# Fitting a helical minibinder to ribose 5-phosphate isomerase B

A protein surface that mixes oily and charged side chains poses a chemical problem. Covering hydrocarbon releases water and favors association, but covering a charge is costly unless the partner replaces the water it displaces. The target here, bacterial ribose 5-phosphate isomerase B, presents such a surface, mostly on helices, to a 69-residue minibinder.

Target sequence: MKIAIANDQGGFKFREELLRFLKHHKHQPIDCGSVYEESVDYPDHAIEAIDMVLNGNADRAILICGTGIGMSIIANRFQGIRATLAYNKKVAKLSREHNNANVLCLGGRQFNSVQMLLIVDAWLTTEFSKEKRHKRRLKKIEKYAMI

Starting binder sequence: QLDELLEELLSYLDDPDKAEALIWAAFDFLKEIIEDDDEDSEEVQKHLEKFAKYFEKLMDKIEEEEEEQ

Co-folded model of the target and the binder:
């Protein structure tokens, strides 16, 4: 899959590990930065990754800041984005199975590298269940987002 | 077998490509351990911490070589 990656300083330490993990698992990471270890405004890099998903240049995005909360807020402002803040493997799996999440938000100050990669792996390998109740609820989200 | 892969990784830190292949093999074993056990167990947390330390050593070595080139 093509996967857009964005971080601020709170997610910077995981950049290389995540990029290598994705390449090893035959994904195509799209690095939206920040590529420098310095204070940046996370929305600036998040919108690059979000735009990649919205325009079809990426299949999914992974957004990392200190807590992941800000990334989930900005991502879910855009129609067609289903962003999940996941602090464990279970939530990451359910976000795929039930919600067809296309954006994963992570708290870079909340995990070591292996914990982060376990969440990412579960999220990338879990399919949407395609059950009628979940499809109906997703259609309502899109309907109400137009109001 | 997780311990064996991580110890072997230390022997290949001067060969980053081989060491990286070993860390990903170790990651696959870790996933299997977690799937069969409680993620919050003390035993699982010990495996996670050990893996994380070896992973950091590998990333530091790779970064050092990239800076020297």
């Amino acid at each position: 899959m093509k996967i857009a990656i964005a971080n601020d300083q709170g997610g910077f330490k995981f950049r290389e590990e995540l990029l290598r993990f994705l390449k090893h698992h035959k994904h195509q990471p799209i690095d939206c930065g920040s590529v420098y270890e310095e204070s940046v405004d996370y929305p600036d890099h998040a919108i690059e990754a979000i735009d990649m998903v919205l325009n079809g240049n990426a299949d999914r995005a992974i957004l990392i800041c200190g807590t992941g909360i800000g990334m989930s807020i900005i991502a879910n402002r855009f129609q067609g984005i289903r962003a999940t803040l996941a602090y464990n493997k279970k939530v990451a799996k359910l976000s795929r199975e039930h919600n067809n999440a296309n954006v994963l938000c992570l708290g870079g100050r909340q995990f070591n590298s292996v914990q982060m990669l376990l969440i990412v792996d579960a999220w990338l390998t879990t399919e949407f269940s395609k059950e009628k109740r979940h499809k109906r609820r997703l259609k309502k989200i899109e309907k109400y987002a137009m109001i | 077998q997780l311990d064996e892969l991580l110890e072997e990784l230390l022997s290949y830190l001067d060969d980053p490509d081989k060491a990286e292949a070993l860390i990903w093999a170790a990651f696959d074993f870790l996933k299997e351990i977690i799937e069969d056990d409680d993620e919050d167990s003390e035993e699982v947390q010990k495996h996670l911490e050990k893996f994380a330390k070896y992973f950091e050593k590998l990333m530091d070595k790779i970064e050092e070589e990239e800076e020297e080139q």

All structures and effects on binding described here are computed, not measured. Each mutant is made from the best design so far and compared with it, and edits always refer to the binder.

## Where helices 2 and 3 meet the target

The first mutant is E20D/F55M. The binder's Glu20, in helix 2, forms a salt bridge with target Arg20, while Phe55, in helix 3, rests against target Glu17, Ser113 and Leu117. The predicted change in binding is a decrease. Asp20 only grazes the arginine, and Met55 loses Ser113. Either the shorter acid or the missing ring could be responsible.

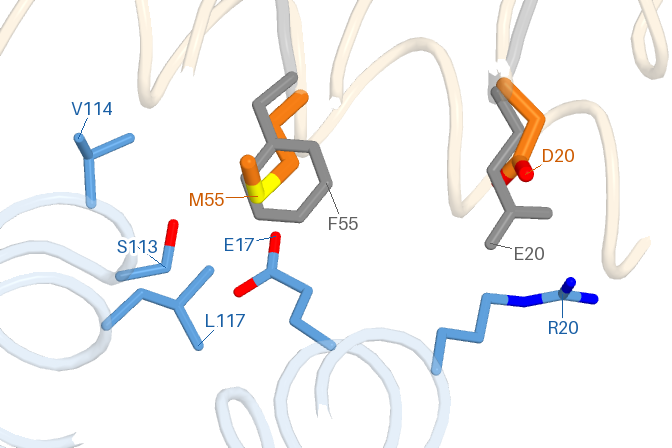
E20D/F55M near target Glu17, Arg20, Ser113 and Leu117, with old side chains gray, new ones orange and target residues blue. Each close-up shows one of several predicted models, with close polar atoms joined by dashes; the text counts only contacts that most of the models share.

W24H replaces a helix 2 tryptophan that lies against target Arg20, Phe21, His24 and Leu117. In this binder, the edit is predicted to reduce binding greatly, and the complex can no longer be modelled with confidence. Histidine is smaller and more polar, so it probably cannot cover the surface that the indole spans.

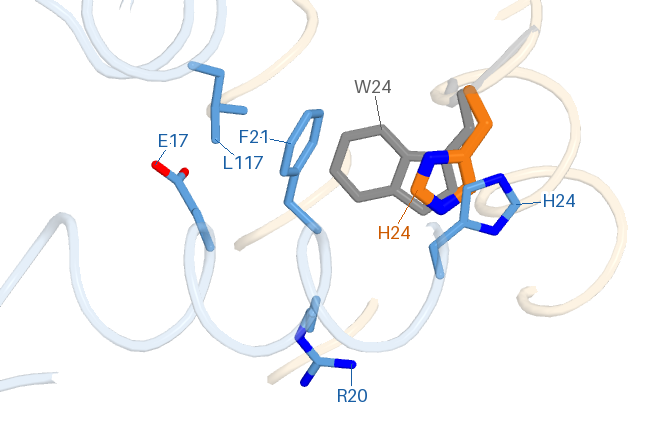
W24H with target Arg20, Phe21, His24 and Leu117.

L48V/E66L alters helix 3. Leu48 brushes target Asn112, Val114 and Leu118, and Glu66 pairs with target Arg20 while lying near the like-charged Glu16. The mutant's predicted grip neither tightens nor loosens appreciably. Val48 remains in light contact, and Leu66 has no steady partner. Losing an attraction and a repulsion together may roughly balance.

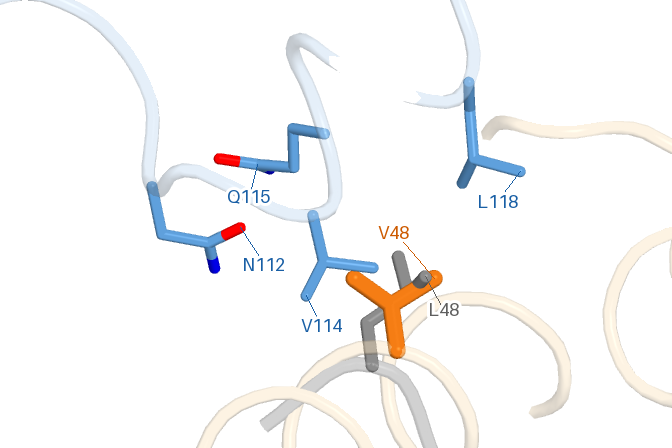
L48V with target Asn112, Val114, Gln115 and Leu118.

F27L/E66D shortens that same acid and replaces Phe27, which sits against target Phe21, Leu117, Leu118 and Asp121. In this model, the pair appears to leave the binder worse at binding. Asp66 keeps the salt bridge, but Leu27 loses Asp121, and the binder's Ile34 parts from Leu118. Poorer packing along helix 2 is a plausible cause.

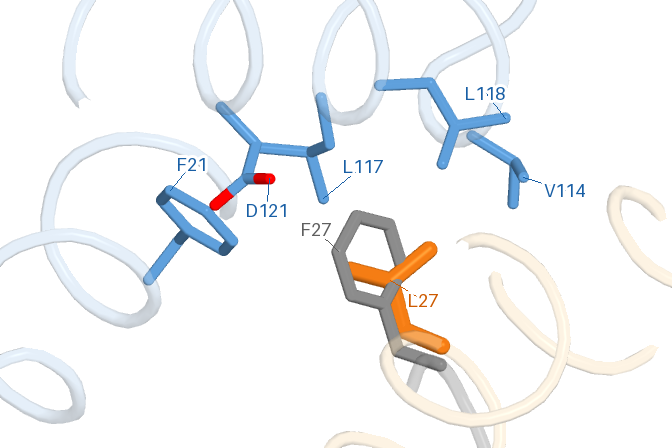
F27L with target Phe21, Leu117, Leu118 and Asp121.

## Around target Val114, Leu117 and Glu17

L30N/F51W changes two neighbors of target Val114: Leu30 touches it lightly and Phe51 more fully. The computed effect is a decrease in binding. Trp51 still meets the valine, but Asn30 makes no steady contact and Ile34 again leaves Leu118. A polar amide may suit this oily region poorly, or the larger ring may displace its neighbors.

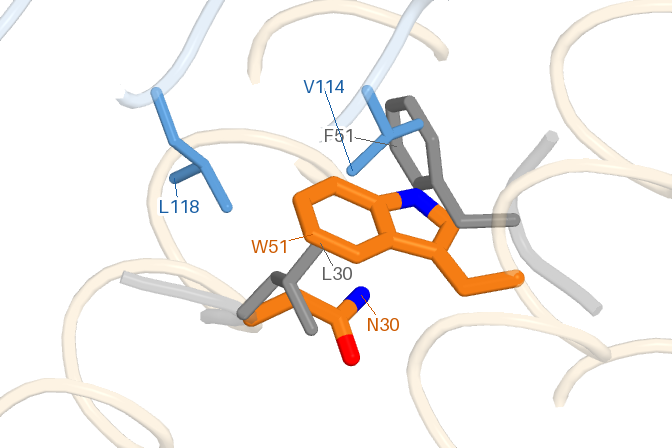
L30N/F51W with target Val114 and Leu118.

A52S/F55Y adds a hydroxyl to Ala52, which touches target Asn112, and another to Phe55, beside target Glu17, Ser113 and Leu117. These edits are predicted to boost binding. Ser52 hydrogen-bonds to Asn112, while Tyr55 keeps the ring's contacts, adds Val114 and hydrogen-bonds to Glu17. Supplying polar partners without sacrificing packing probably helps, although the two contributions cannot be separated. Both edits are carried forward.

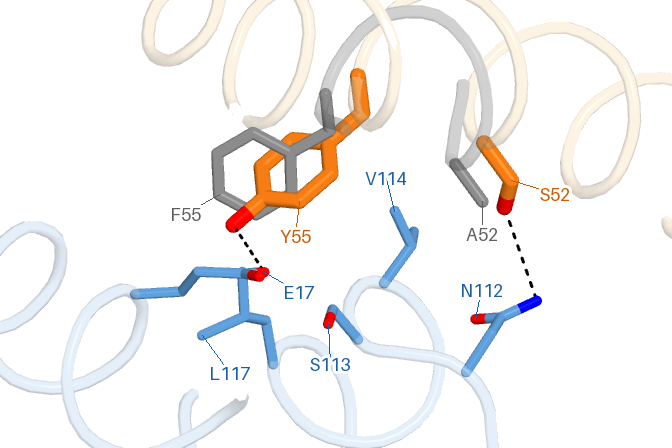
A52S/F55Y with target Glu17, Asn112, Ser113, Val114 and Leu117.

M59F replaces a helix 3 methionine that now only skims target Glu17 and Arg20. The modelled grip tightens. Phe59 lies against both residues, even as the Ser52 hydrogen bond disappears. Long charged side chains have hydrocarbon stems, and a rigid ring probably covers these better than methionine does. This mutant becomes the best design so far.

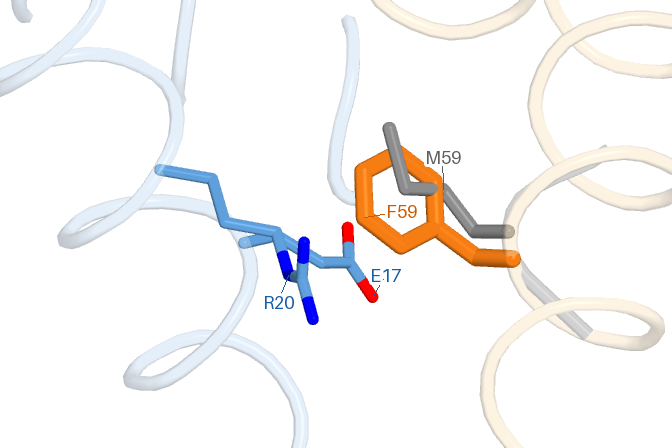
M59F with target Glu17 and Arg20.

F27Y/F51L changes the ring beside target Phe21, Leu117, Leu118 and Asp121, along with the ring on target Val114. In this model, the binder appears much worse at binding. Tyr27 gains hydrogen bonds to Asp121 and the Leu117 backbone, and Leu51 still touches Val114, but Tyr55 loses its hold on Glu17 and Ser113. The smaller residue at 51 may let helix 3 shift. New hydrogen bonds alone do not guarantee improvement.

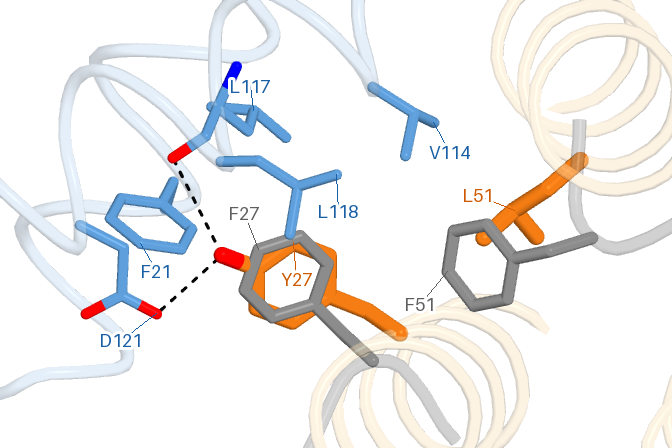
F27Y/F51L with target Phe21, Val114, Leu117, Leu118 and Asp121.

## The rim of the interface

E63Y replaces a helix 3 glutamate with no steady target contact. The predicted change in binding is essentially none. Tyr63 hydrogen-bonds to target Glu17 and the backbone of target Lys13, but at the rim such bonds may merely replace equally good ones to water.

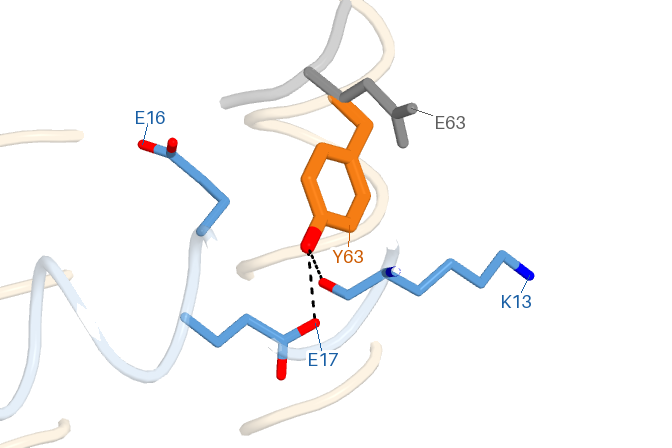
E63Y with target Lys13, Glu16 and Glu17.

K18I/E35A removes two charges from helix 2, neither in lasting contact with the target. In this binder, the pair is not expected to alter binding appreciably. Ile18 stays clear and Ala35 just reaches target Lys89, so both positions appear peripheral.

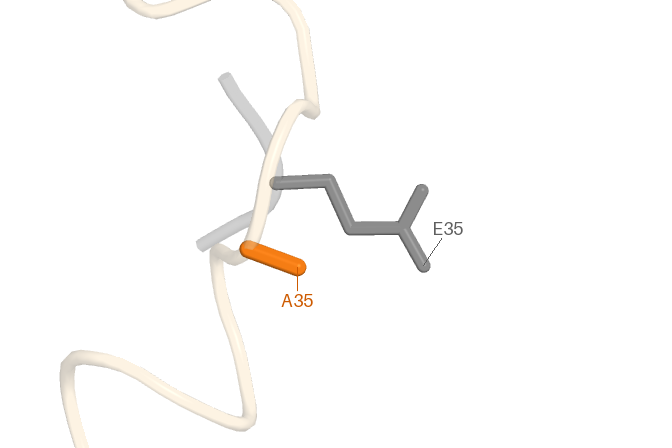
E35A, with no target residue close enough to be drawn.

## Position 20 and its partners across the site

E20R/L30A reverses the charge of Glu20, which lies along target Arg20 and forms a salt bridge with it, and trims Leu30, at the edge of target Val114. The predicted grip loosens sharply, and no reliable bound arrangement emerges. Repulsion between the arginines is a likely contributor, though alanine could also leave a gap in the binder's packing.

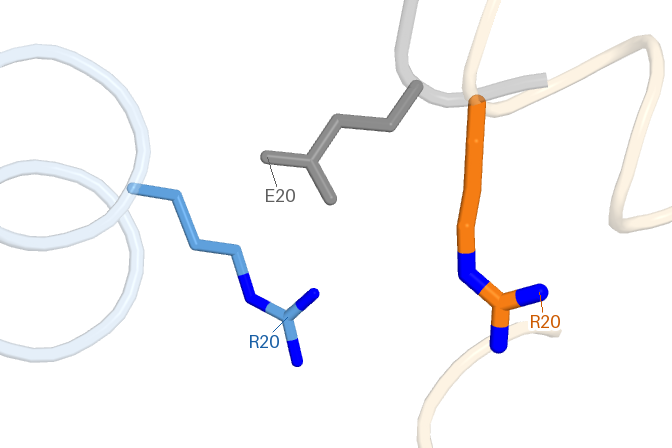
E20R with target Arg20.

E20W/F27Y replaces the same salt-bridging acid and returns to Phe27, on the patch around target Phe21 and Leu118. In this model, the binder appears no better or worse at binding. Trp20 lies against target Arg20, which also pairs with the binder's Glu63, perhaps making up for the lost bridge. Tyr27 hydrogen-bonds to target Asp121. Its tolerance here casts suspicion on F51L in the earlier pair, without proving it responsible.

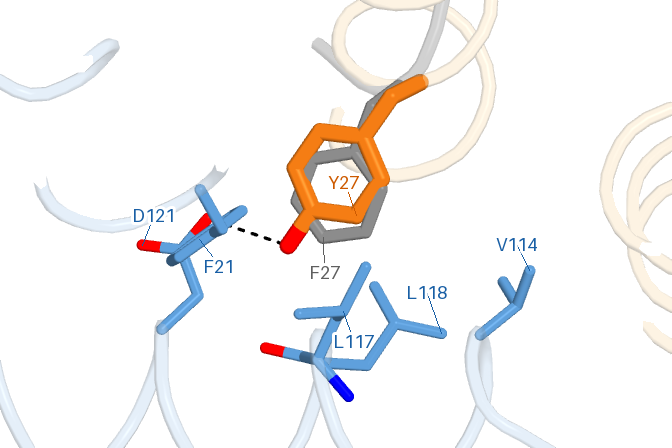
F27Y with target Phe21, Val114, Leu117, Leu118 and Asp121.

E20S/L48F shrinks the partner of target Arg20 and enlarges Leu48, which lightly touches target Val114 and Leu118. The computed change is a large decrease in binding. Ser20 has no steady contact, whereas Phe48 presses against target Asn112, Val114, Gln115 and Leu118. Abandoning the arginine may be costly, or the ring may crowd a space suited to something smaller.

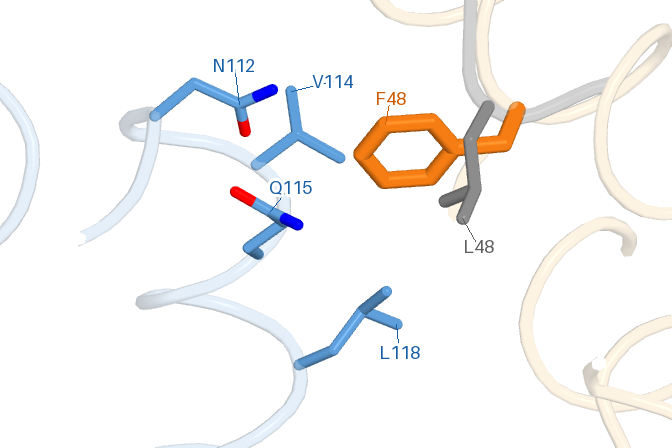
L48F with target Asn112, Val114, Gln115 and Leu118.

E20W/I34D again replaces the acid facing target Arg20, this time together with Ile34, which rests on target Leu118. The pair is predicted to leave binding about unchanged. Trp20 covers the arginine, and Asp34 trades hydrophobic contact for a salt bridge with target Lys89. Position 34 seems able to use either chemistry.

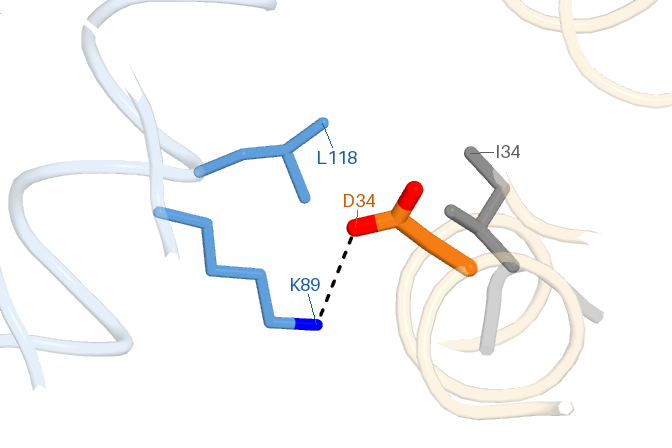
I34D with target Lys89 and Leu118.

E20Q/E66P removes both acids that pair with target Arg20. The modelled grip loosens. Gln20 retains a hydrogen bond to the arginine, while Pro66 has no steady contact. A neutral amide may be a poor substitute for either a charge or a broad ring, and proline could also disturb the end of helix 3.

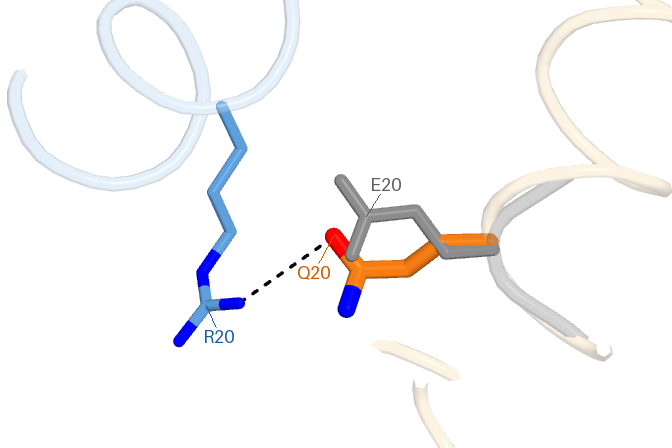
E20Q with target Arg20.

## Beside target His25 and Gln115

D28E/L48V lengthens Asp28 in helix 2, which just reaches target His25, and shortens Leu48, near target Val114 and Leu118. In this model, the binder appears better at binding. Glu28 hydrogen-bonds to His25 despite lying near the like-charged target Asp121, and Val48 adds a light touch on Gln115. The binder's loop residue Glu39 also gains contact with target Asn88 and hydrogen bonds to the Lys89 and Lys90 backbone. The longer acid's reach may help, but neither edit is tested alone. Both are carried forward.

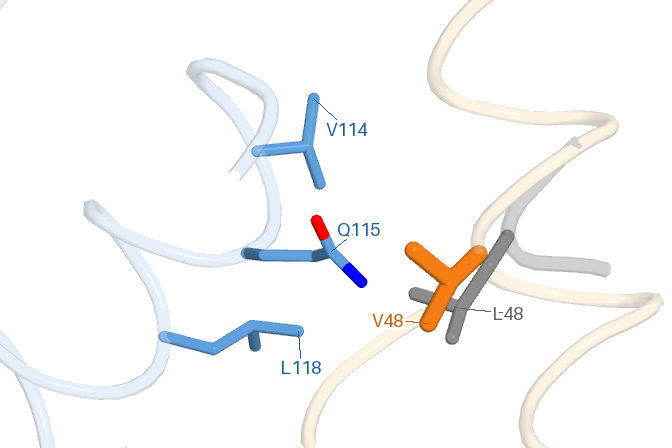
L48V with target Val114, Gln115 and Leu118.

## Helix 1 and the start of helix 2

L6M changes a helix 1 leucine that makes no steady target contact. The predicted change in binding is a decrease. Met6 also stays off the target, and the small shifts elsewhere offer no clear explanation. An effect on the binder's own packing is possible.

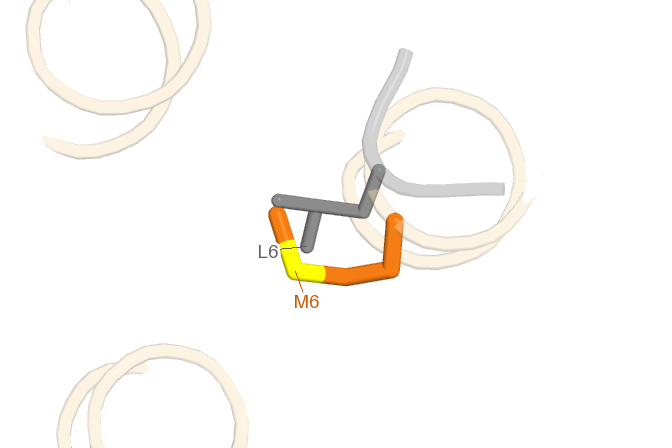
L6M, with no target residue close enough to be drawn.

L10V replaces another helix 1 leucine away from the interface. In this binder, the edit is expected to reduce binding. Val10 has no target partner either, so contacts do not explain the result. Valine is smaller and less favorable in helices, and may support the fold less well.

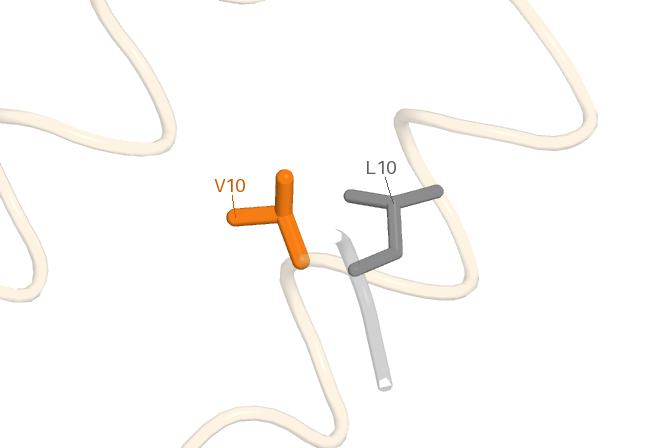
L10V, with no target residue close enough to be drawn.

D17E lengthens the binder's Asp17, in helix 2, which has no lasting target contact. The predicted grip stays about the same. The new glutamate keeps the charge and likewise finds no partner.

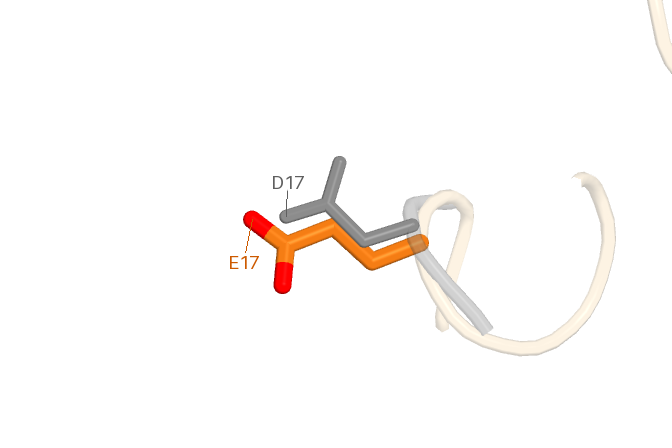
D17E, with no target residue close enough to be drawn.

## What this surface asks of a binder

The best design overall carries D28E/L48V/A52S/F55Y/M59F. Its interface is modelled with confidence, and it is predicted to bind far better than the starting design.

Final binder sequence: QLDELLEELLSYLDDPDKAEALIWAAFEFLKEIIEDDDEDSEEVQKHVEKFSKYYEKLFDKIEEEEEEQ

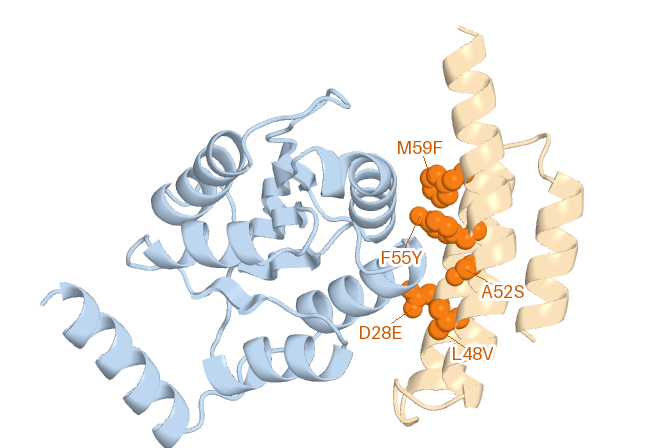
The whole final complex, with the target pale blue, the binder pale orange and side chains that differ from the start as orange spheres.

The predictions favor an aromatic center. The binder's Trp24 and Phe27 cover the patch around target Phe21, Leu117 and Leu118, assisted by Leu30 and Ile34, while Phe51 meets target Val114. Tyr55 combines packing with a hydrogen bond to target Glu17, and Phe59 lies against target Glu17 and Arg20.

Around this center, the predictions favor polar groups that reach a partner: Glu28 to target His25, Lys31 to target Asp121, and Glu39 to the backbone of target Lys89 and Lys90. Target Arg20 is well served by glutamate at binder position 20, with tryptophan tolerated. Valine fits at 48 and serine at 52, while positions 17, 18, 35 and 63 accept the changes tried.

The predictions argue most directly against histidine at 24 and against replacing the helix 1 leucines with methionine at 6 or valine at 10. With less certainty, because the edits came in pairs, they discourage removing the rings at 27, 51 or 55, adding bulk at 48 or 51, replacing Leu30 with a small or polar residue, introducing proline at 66, and placing a short, amide or positively charged side chain at 20.